Mutating a nanobody against a RelE/ParE family toxin

The target was a RelE/ParE family toxin, or possibly one domain of it, from a Bacteroidota type II toxin-antitoxin system. Its site spanned a strand, neighbouring helices and a short loop.

Target: MKREVVITPLAFYEIENLFEFLVLKWNHKVKTKFSNKLNDIINLIADDPEMFPVSNKSRRIRKCVISKQSILFYKFNDKHIVILSLFDTRQDPNKINKIK

Starting nanobody: QVQLQESGGGLVQAGGSLRLSCAASGSTSGIYLMGWYRQAPGKQRELVAAIRSNGIRAYANSVKGRFTISRDNAANTVYLQMNSLKPEDTAVYYCNVKKTVSDRGIADYWGQGTQVTVSS

In silico complex, binder last:
């Protein structure tokens, strides 16, 4: 049975803010390329949720480096993949502690 | 230009259910996100639920487990099934659609809003 992928409100706003930034600073091609990469990674996670390493923060939270500037944090159970955050690595590192 | 047609709001007793729908028409090519926001009197508009064109969903913590968002991509229509309604769900619910445009980046469209009132 395939797990449903859901996004938290935090991750939702982070993704929307990043997409707007990419379009405004660069163009639609850059935003689309990042969006496709993000979708591909989410599909890999759905196929094998244990593919990426656990976070130092918590043994049930996993992380995937998307780019130099973006780390995807997620968790999963039998029914769901939960995207917790798309973290900008240039942010205050203490904000990682708020990812639950 | 995208036109949004909302339906399904109304008055319901606590514990009841409503189903909202929002159909997008017009220049719908490039729609990648559809969703519902709500605004209660004196409060800021807040995300309720959103669904991406690939089916990935987001929910506000206050509605998780009670509300279900779904979409019909062929009809460009988004639905919000609202179960176990509480008085605090009382608000104007707004349909929102985002699409890509080549010369402006991202276009953001809002419905007129539909009132949901949950009585105790």
């Amino acid at each position: 049975m395939k797990r449903e992928v859901v996004i938290t409100p935090l991750a939702f706003y982070e993704i929307e803010n990043l997409f707007e930034f990419l379009v405004l600073k660069w163009n639609h091609k850059v935003k689309t390329k990042f969006s496709n990469k993000l979708n591909d990674i989410i599909n890999l996670i759905a196929d094998d949720p244990e593919m990426f390493p656990v976070s130092n923060k918590s043994r049930r939270i996993r992380k995937c480096v998307i780019s130099k500037q973006s780390i995807l944090f997620y968790k999963f159970n039998d029914k769901h993949i939960v995207i917790l955050s798309l973290f900008d690595t240039r942010q205050d590192p203490n904000k990682i502690n708020k990812i639950k | 230009q995208v036109q949004l047609q909302e339906s399904g709001g109304g008055l319901v007793q606590a514990g009841g259910s409503l189903r909202l729908s929002c159909a997008a028409s017009g220049s719908t090519s490039g729609i990648y996100l559809m969703g519902w926001y709500r605004q209660a009197p004196g409060k800021q508009r807040e995300l309720v639920a959103a669904i991406r064109s690939n089916g990935i969903r987001a929910y506000a913590n206050s509605v998780k487990g009670r509300f279900t968002i779904s979409r019909d991509n062929a009809a460009n229509t988004v639905y919000l099934q609202m179960n176990s309604l509480k008085p605090e769900d009382t608000a104007v619910y707004y349909c929102n659609v985002k699409k890509t445009v080549s010369d402006r980046g991202i276009a953001d469209y809002w419905g007129q809003g539909t009132q949901v009132t949950v009585s105790s």

Nothing was tested at the bench; all structures and binding effects were computed. Numbering is sequential along each chain, not by an antibody scheme.

The nanobody's CDR2 initially lay along the target's Glu4 to Ile7 strand and, with CDR1 and the framework, surrounded the target's Phe12. CDR3 reached the target's Glu20, Val23 and His28. Each mutant was compared with the parent sequence, meaning the best design up to that point.

1. The mutant p.Tyr32Gly/p.Gly105Ala underperformed in silico. In CDR1, position 32 lost its faint contact with the target's Glu16 and Lys31. In CDR3, Ala105 gave up glycine's backbone hydrogen bond to the target's His28 and only grazed Val23. Either mutation could have been responsible.

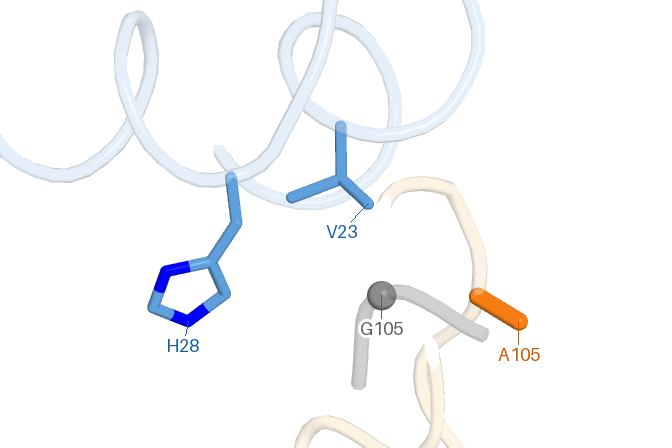
The p.Gly105Ala mutation with target Val23 and His28, showing the old side chain in gray, the new in orange and target residues in blue. Only one of the repeated predictions is pictured each time, with dashes for its possible hydrogen bonds; only those that persist from model to model count as bonds in the text.

2. With p.Gly105Asp/p.Ile106Pro, predicted affinity held level. Neither new CDR3 residue kept a steady contact, whereas Gly105 had bonded to the target's His28 and Ile106 had rested against its Glu20 and Val23. The binder's Lys98 also lost its salt bridge to target Glu20, though a new hydrogen bond from binder Tyr32 to target Glu16 may have compensated.

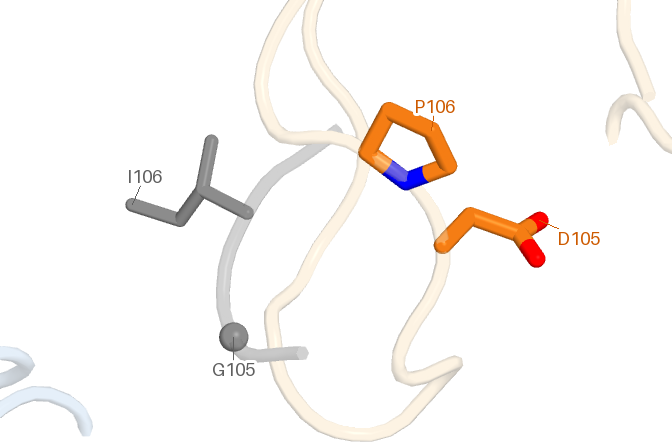
The p.Gly105Asp/p.Ile106Pro mutations, with the old binder laid onto the new pose.

3. Predicted affinity fell steeply for p.Ala58Pro/p.Thr100Ser, which could not be placed reliably. Ala58 in CDR2 had nestled against the target's Ile7 and Phe12, and Thr100 in CDR3 against its His28. Proline may have distorted the backbone beside the target strand, but it was not tested alone.

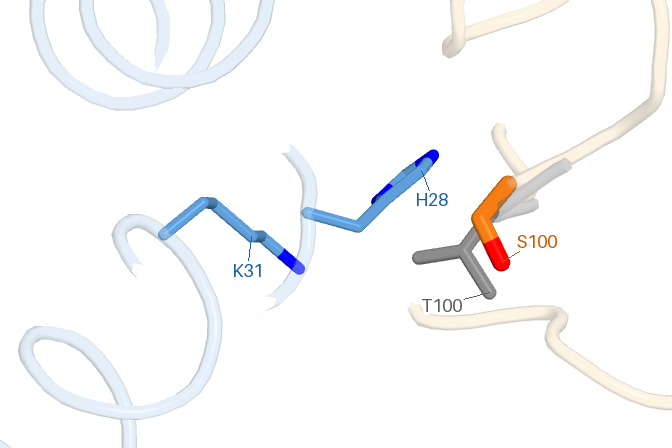
The p.Thr100Ser mutation laid onto the earlier pose, with target His28 and Lys31.

4. For p.Ile56Val, predicted affinity was about unchanged. The shorter CDR2 side chain kept the target's Val5 and Ile7 but no longer reached Ile42, suggesting that this last hydrophobic contact was dispensable.

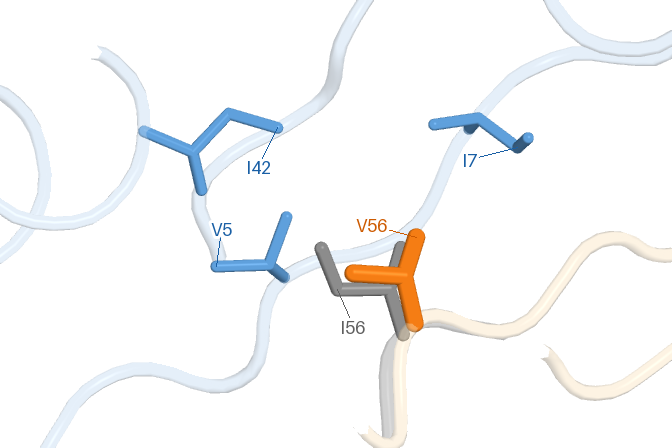
The p.Ile56Val mutation with target Val5, Ile7 and Ile42.

5. The CDR2 mutation p.Tyr59Thr underperformed in silico. Both residues only skimmed the target's Ile7 and Pro9, and the binder's Arg104 even gained contact with target Trp26, so the contacts did not explain the drop.

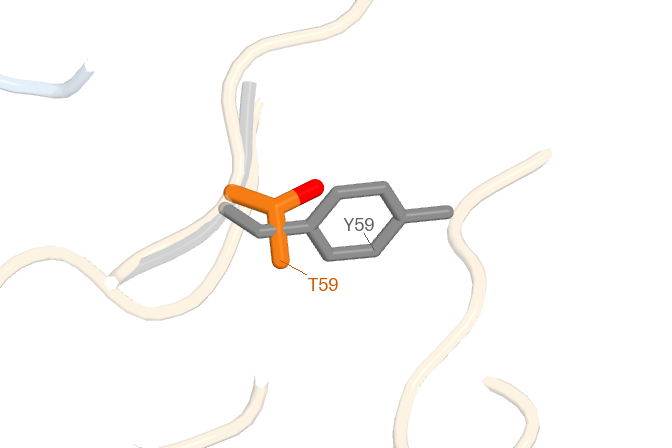
The p.Tyr59Thr mutation in close-up.

6. In CDR3, p.Lys98Arg/p.Asp103Tyr outperformed the parent sequence in silico and replaced it. Lys98 had paired only with the target's Glu20, while arginine's broader charged group bridged both Glu16 and Glu20. Asp103 had made no steady contact, but Tyr103 hydrogen-bonded to the target's Asn27 and paired backbones with His28. The binder's Tyr32 also bonded to target Glu16. Either mutation could have driven the gain.

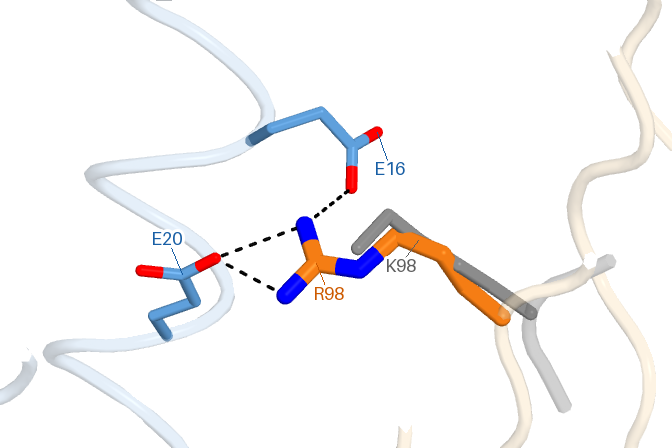
The p.Lys98Arg mutation with target Glu16 and Glu20.

7. The mutant p.Tyr32Phe/p.Gly105Ser underperformed badly in silico, leaving its binding position uncertain. Phenylalanine lacked the hydroxyl available for Tyr32's bond to the target's Glu16, and serine replaced a flexible glycine near target Val23. Their effects could not be separated.

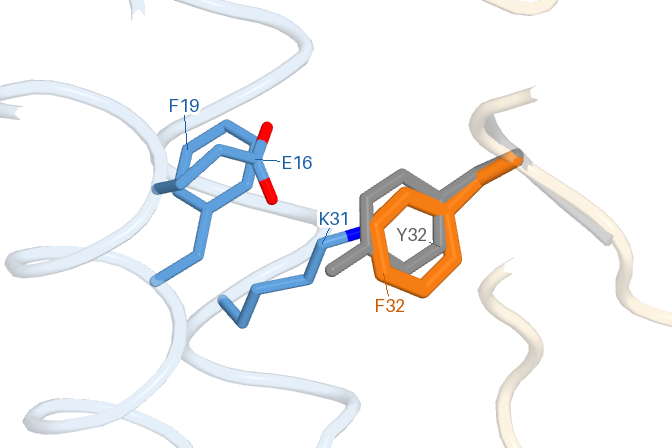
The p.Tyr32Phe mutation laid onto the earlier pose, with target Glu16, Phe19 and Lys31.

8. Predicted affinity rose with p.Thr100Asp, which was carried forward. Threonine had simply leaned on the target's His28. Aspartate kept that contact, added a hydrogen bond to it and formed a salt bridge with target Lys31. Matching this basic patch with a negative charge probably explained the gain.

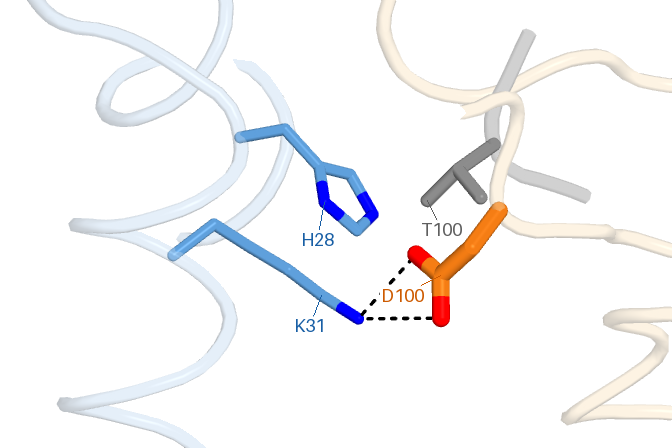
The p.Thr100Asp mutation with target His28 and Lys31.

9. In CDR2, p.Arg57Lys matched the parent sequence in silico. Lysine, also long and positive, preserved both the salt bridge to the target's Glu4 and the backbone hydrogen bond with its Ile7.

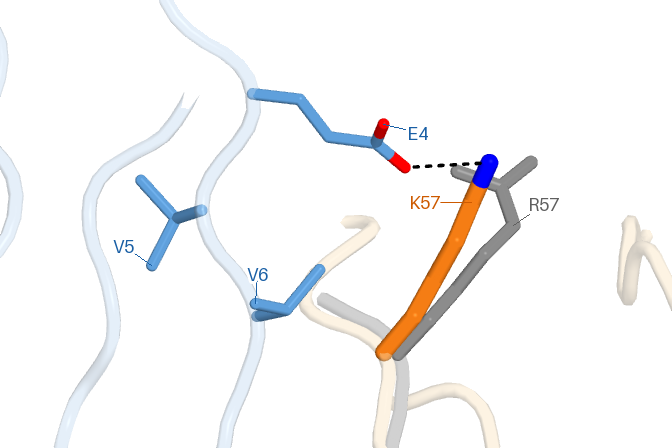
The p.Arg57Lys mutation with target Glu4, Val5 and Val6.

10. With p.Tyr59Phe/p.Asp100Ala, predicted affinity fell sharply. Position 59 remained marginal to the interface. Ala100 still touched the target's His28 but lost the hydrogen bond and the Lys31 salt bridge, and the binder's Tyr32 let go of target Glu16 and Phe19. The missing carboxylate was the likelier cause, though it was not isolated.

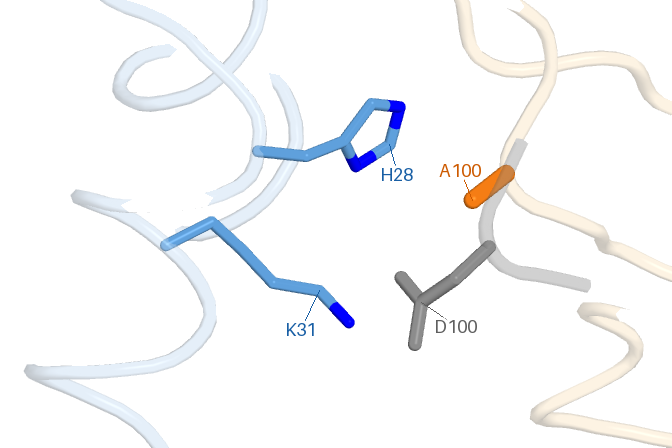
The p.Asp100Ala mutation with target His28 and Lys31.

11. The mutation p.Arg57Val left predicted affinity roughly where it was. The salt bridge to the target's Glu4 disappeared, but valine kept the Ile7 backbone bond, added another to target Val5 and sat against Val6. Valine favors extended backbones, so better strand pairing may have offset the lost charge.

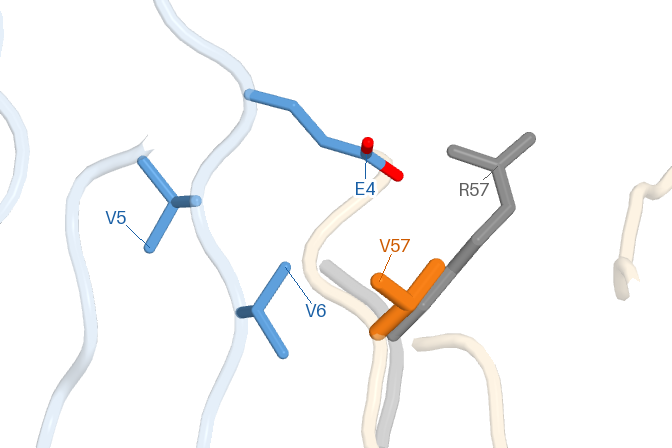
The p.Arg57Val mutation with target Glu4, Val5 and Val6.

12. The mutant p.Arg57Asn underperformed by a wide margin in silico. Asparagine kept the backbone bond to the target's Ile7 but lost the Glu4 salt bridge without gaining valine's extra contacts. This suggested that the position needed either the charge or a closer fit to the strand.

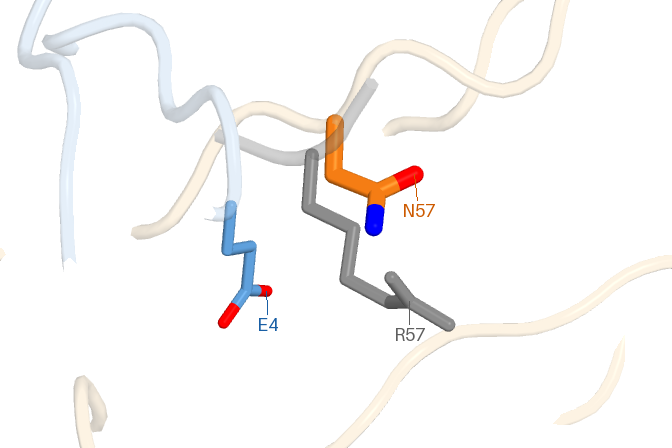
The p.Arg57Asn mutation with target Glu4.

13. Predicted affinity fell a long way for p.Arg57Met/p.Asp100Gln. Both neutral replacements kept a foothold, Met57 on the target's Ile7 backbone and Gln100 on its His28, but the salt bridges to target Glu4 and Lys31 were gone. The binder's Tyr32 also disengaged. Both mutations may have contributed.

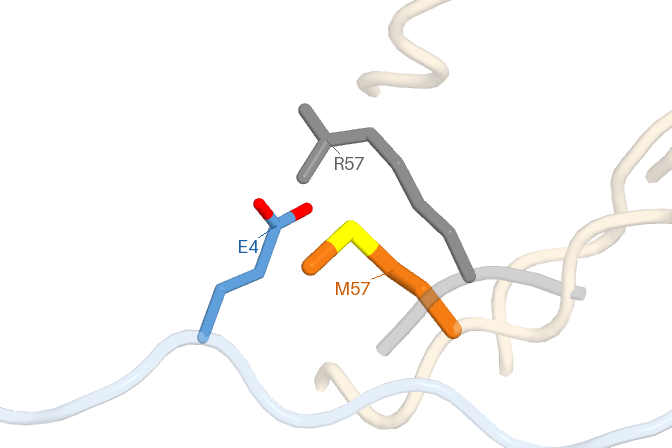
The p.Arg57Met mutation with target Glu4.

14. On its own, p.Asp100Phe heavily underperformed in silico, and no dependable complex emerged. A bulky, uncharged ring could not reproduce aspartate's polar bonds to the target's His28 and Lys31, and may also have crowded them.

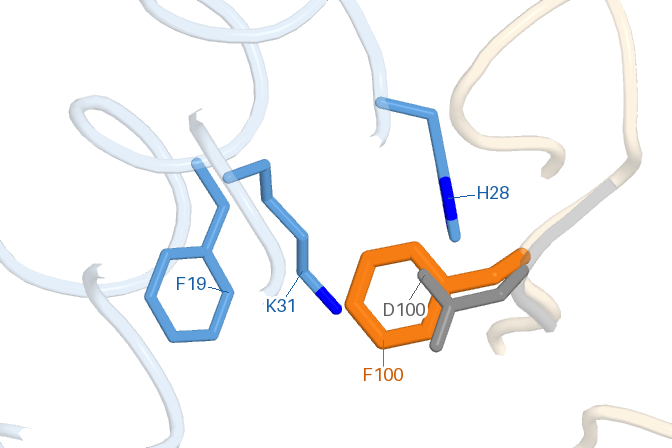
The p.Asp100Phe mutation laid onto the earlier pose, with target Phe19, His28 and Lys31.

15. For p.Arg52Tyr/p.Arg98Gln, predicted affinity fell. In CDR2, Tyr52 traded arginine's salt bridge with the target's Glu16 for a hydrogen bond, and laid its ring against target Phe12 and Glu16. Gln98 lost both of its salt bridges and merely brushed Glu16. Together the mutations removed both arginines facing this acidic patch, a plausible reason for the loss.

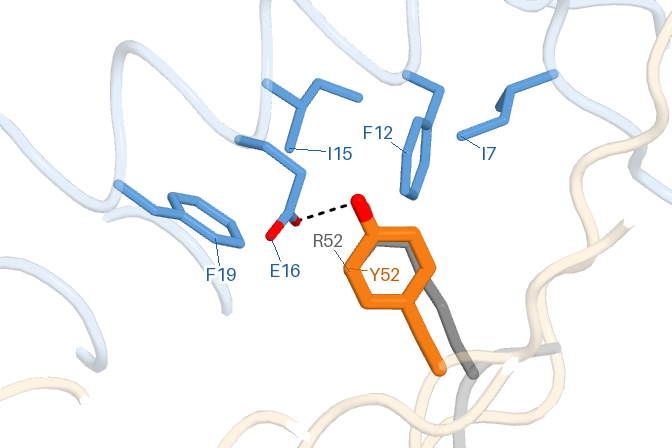
The p.Arg52Tyr mutation with target residues including Phe12 and Glu16.

16. The mutant p.Arg52Tyr/p.Asn54Ser outperformed in silico and became the parent sequence. Tyr52 again met the target's Phe12 and Glu16, this time with Arg98 intact. Nearby in CDR2, Ser54 was as peripheral to target Asn39 as asparagine had been, and the binder's Asp100 lost its hydrogen bond to target His28. Aromatic contact probably helped while Arg98 supplied the charge, although a contribution from serine could not be excluded.

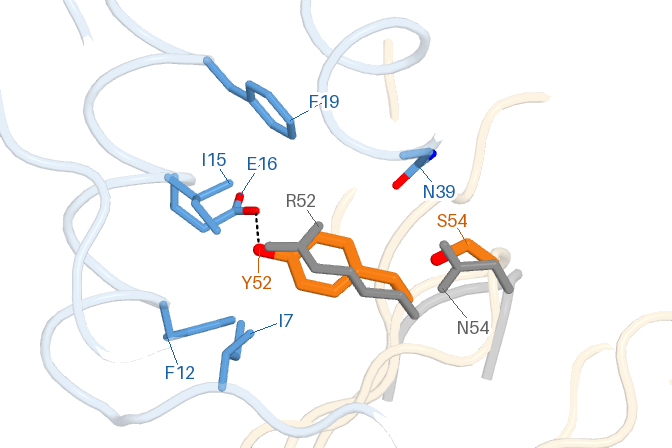
The p.Arg52Tyr/p.Asn54Ser mutations with target residues including Phe12, Glu16 and Asn39.

17. With p.Tyr32Pro, predicted affinity hardly moved. Proline abandoned tyrosine's contacts with the target's Glu16 and Phe19, while the binder's Asp100 regained its bond to target His28. Tyr32 thus appeared replaceable in this background, but it stayed in the parent sequence.

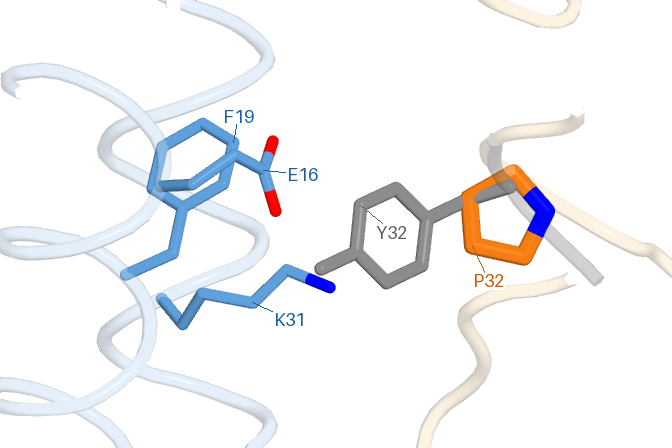
The p.Tyr32Pro mutation with target Glu16, Phe19 and Lys31.

The best design was mutant 16, carrying p.Arg52Tyr/p.Asn54Ser/p.Lys98Arg/p.Thr100Asp/p.Asp103Tyr. It far outperformed the starting nanobody in silico, with a confidently modelled interface.

Final nanobody: QVQLQESGGGLVQAGGSLRLSCAASGSTSGIYLMGWYRQAPGKQRELVAAIYSSGIRAYANSVKGRFTISRDNAANTVYLQMNSLKPEDTAVYYCNVRKDVSYRGIADYWGQGTQVTVSS

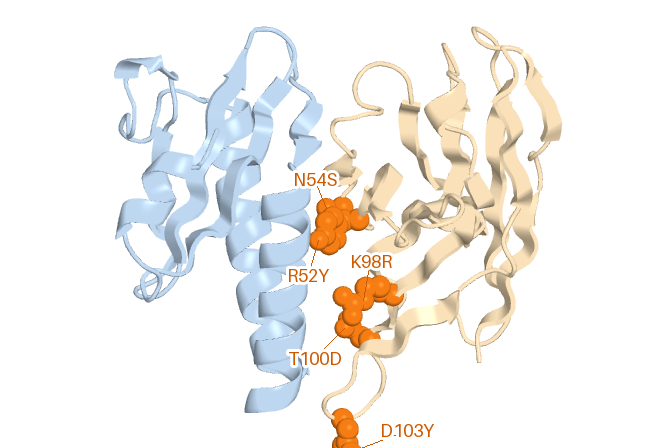
The final complex, with the target in pale blue, the binder in pale orange and side chains that differ from the start as orange spheres.

The predictions favored matched charges in CDR3: arginine at binder position 98 for the target's Glu16 and Glu20, and aspartate at 100 for its His28 and Lys31. They also favored hydrophobic cover for target Phe12, supplied by the binder's Leu33, Leu47, Ala50, Ala58 and aromatic Tyr52. Along the target strand, binder position 56 accepted isoleucine or valine, and 57 needed backbone pairing supported by either a positive side chain or valine. The binder's Tyr32 and Ile106 made contacts that proved replaceable in some backgrounds, and Tyr103 held no steady contact in the final model.

The changes to avoid, by these predictions, were Asn57, Thr59 and Phe100. Alanine or glutamine at 100, Gln98, Met57 and Pro58 also looked risky, although each was seen only alongside another mutation.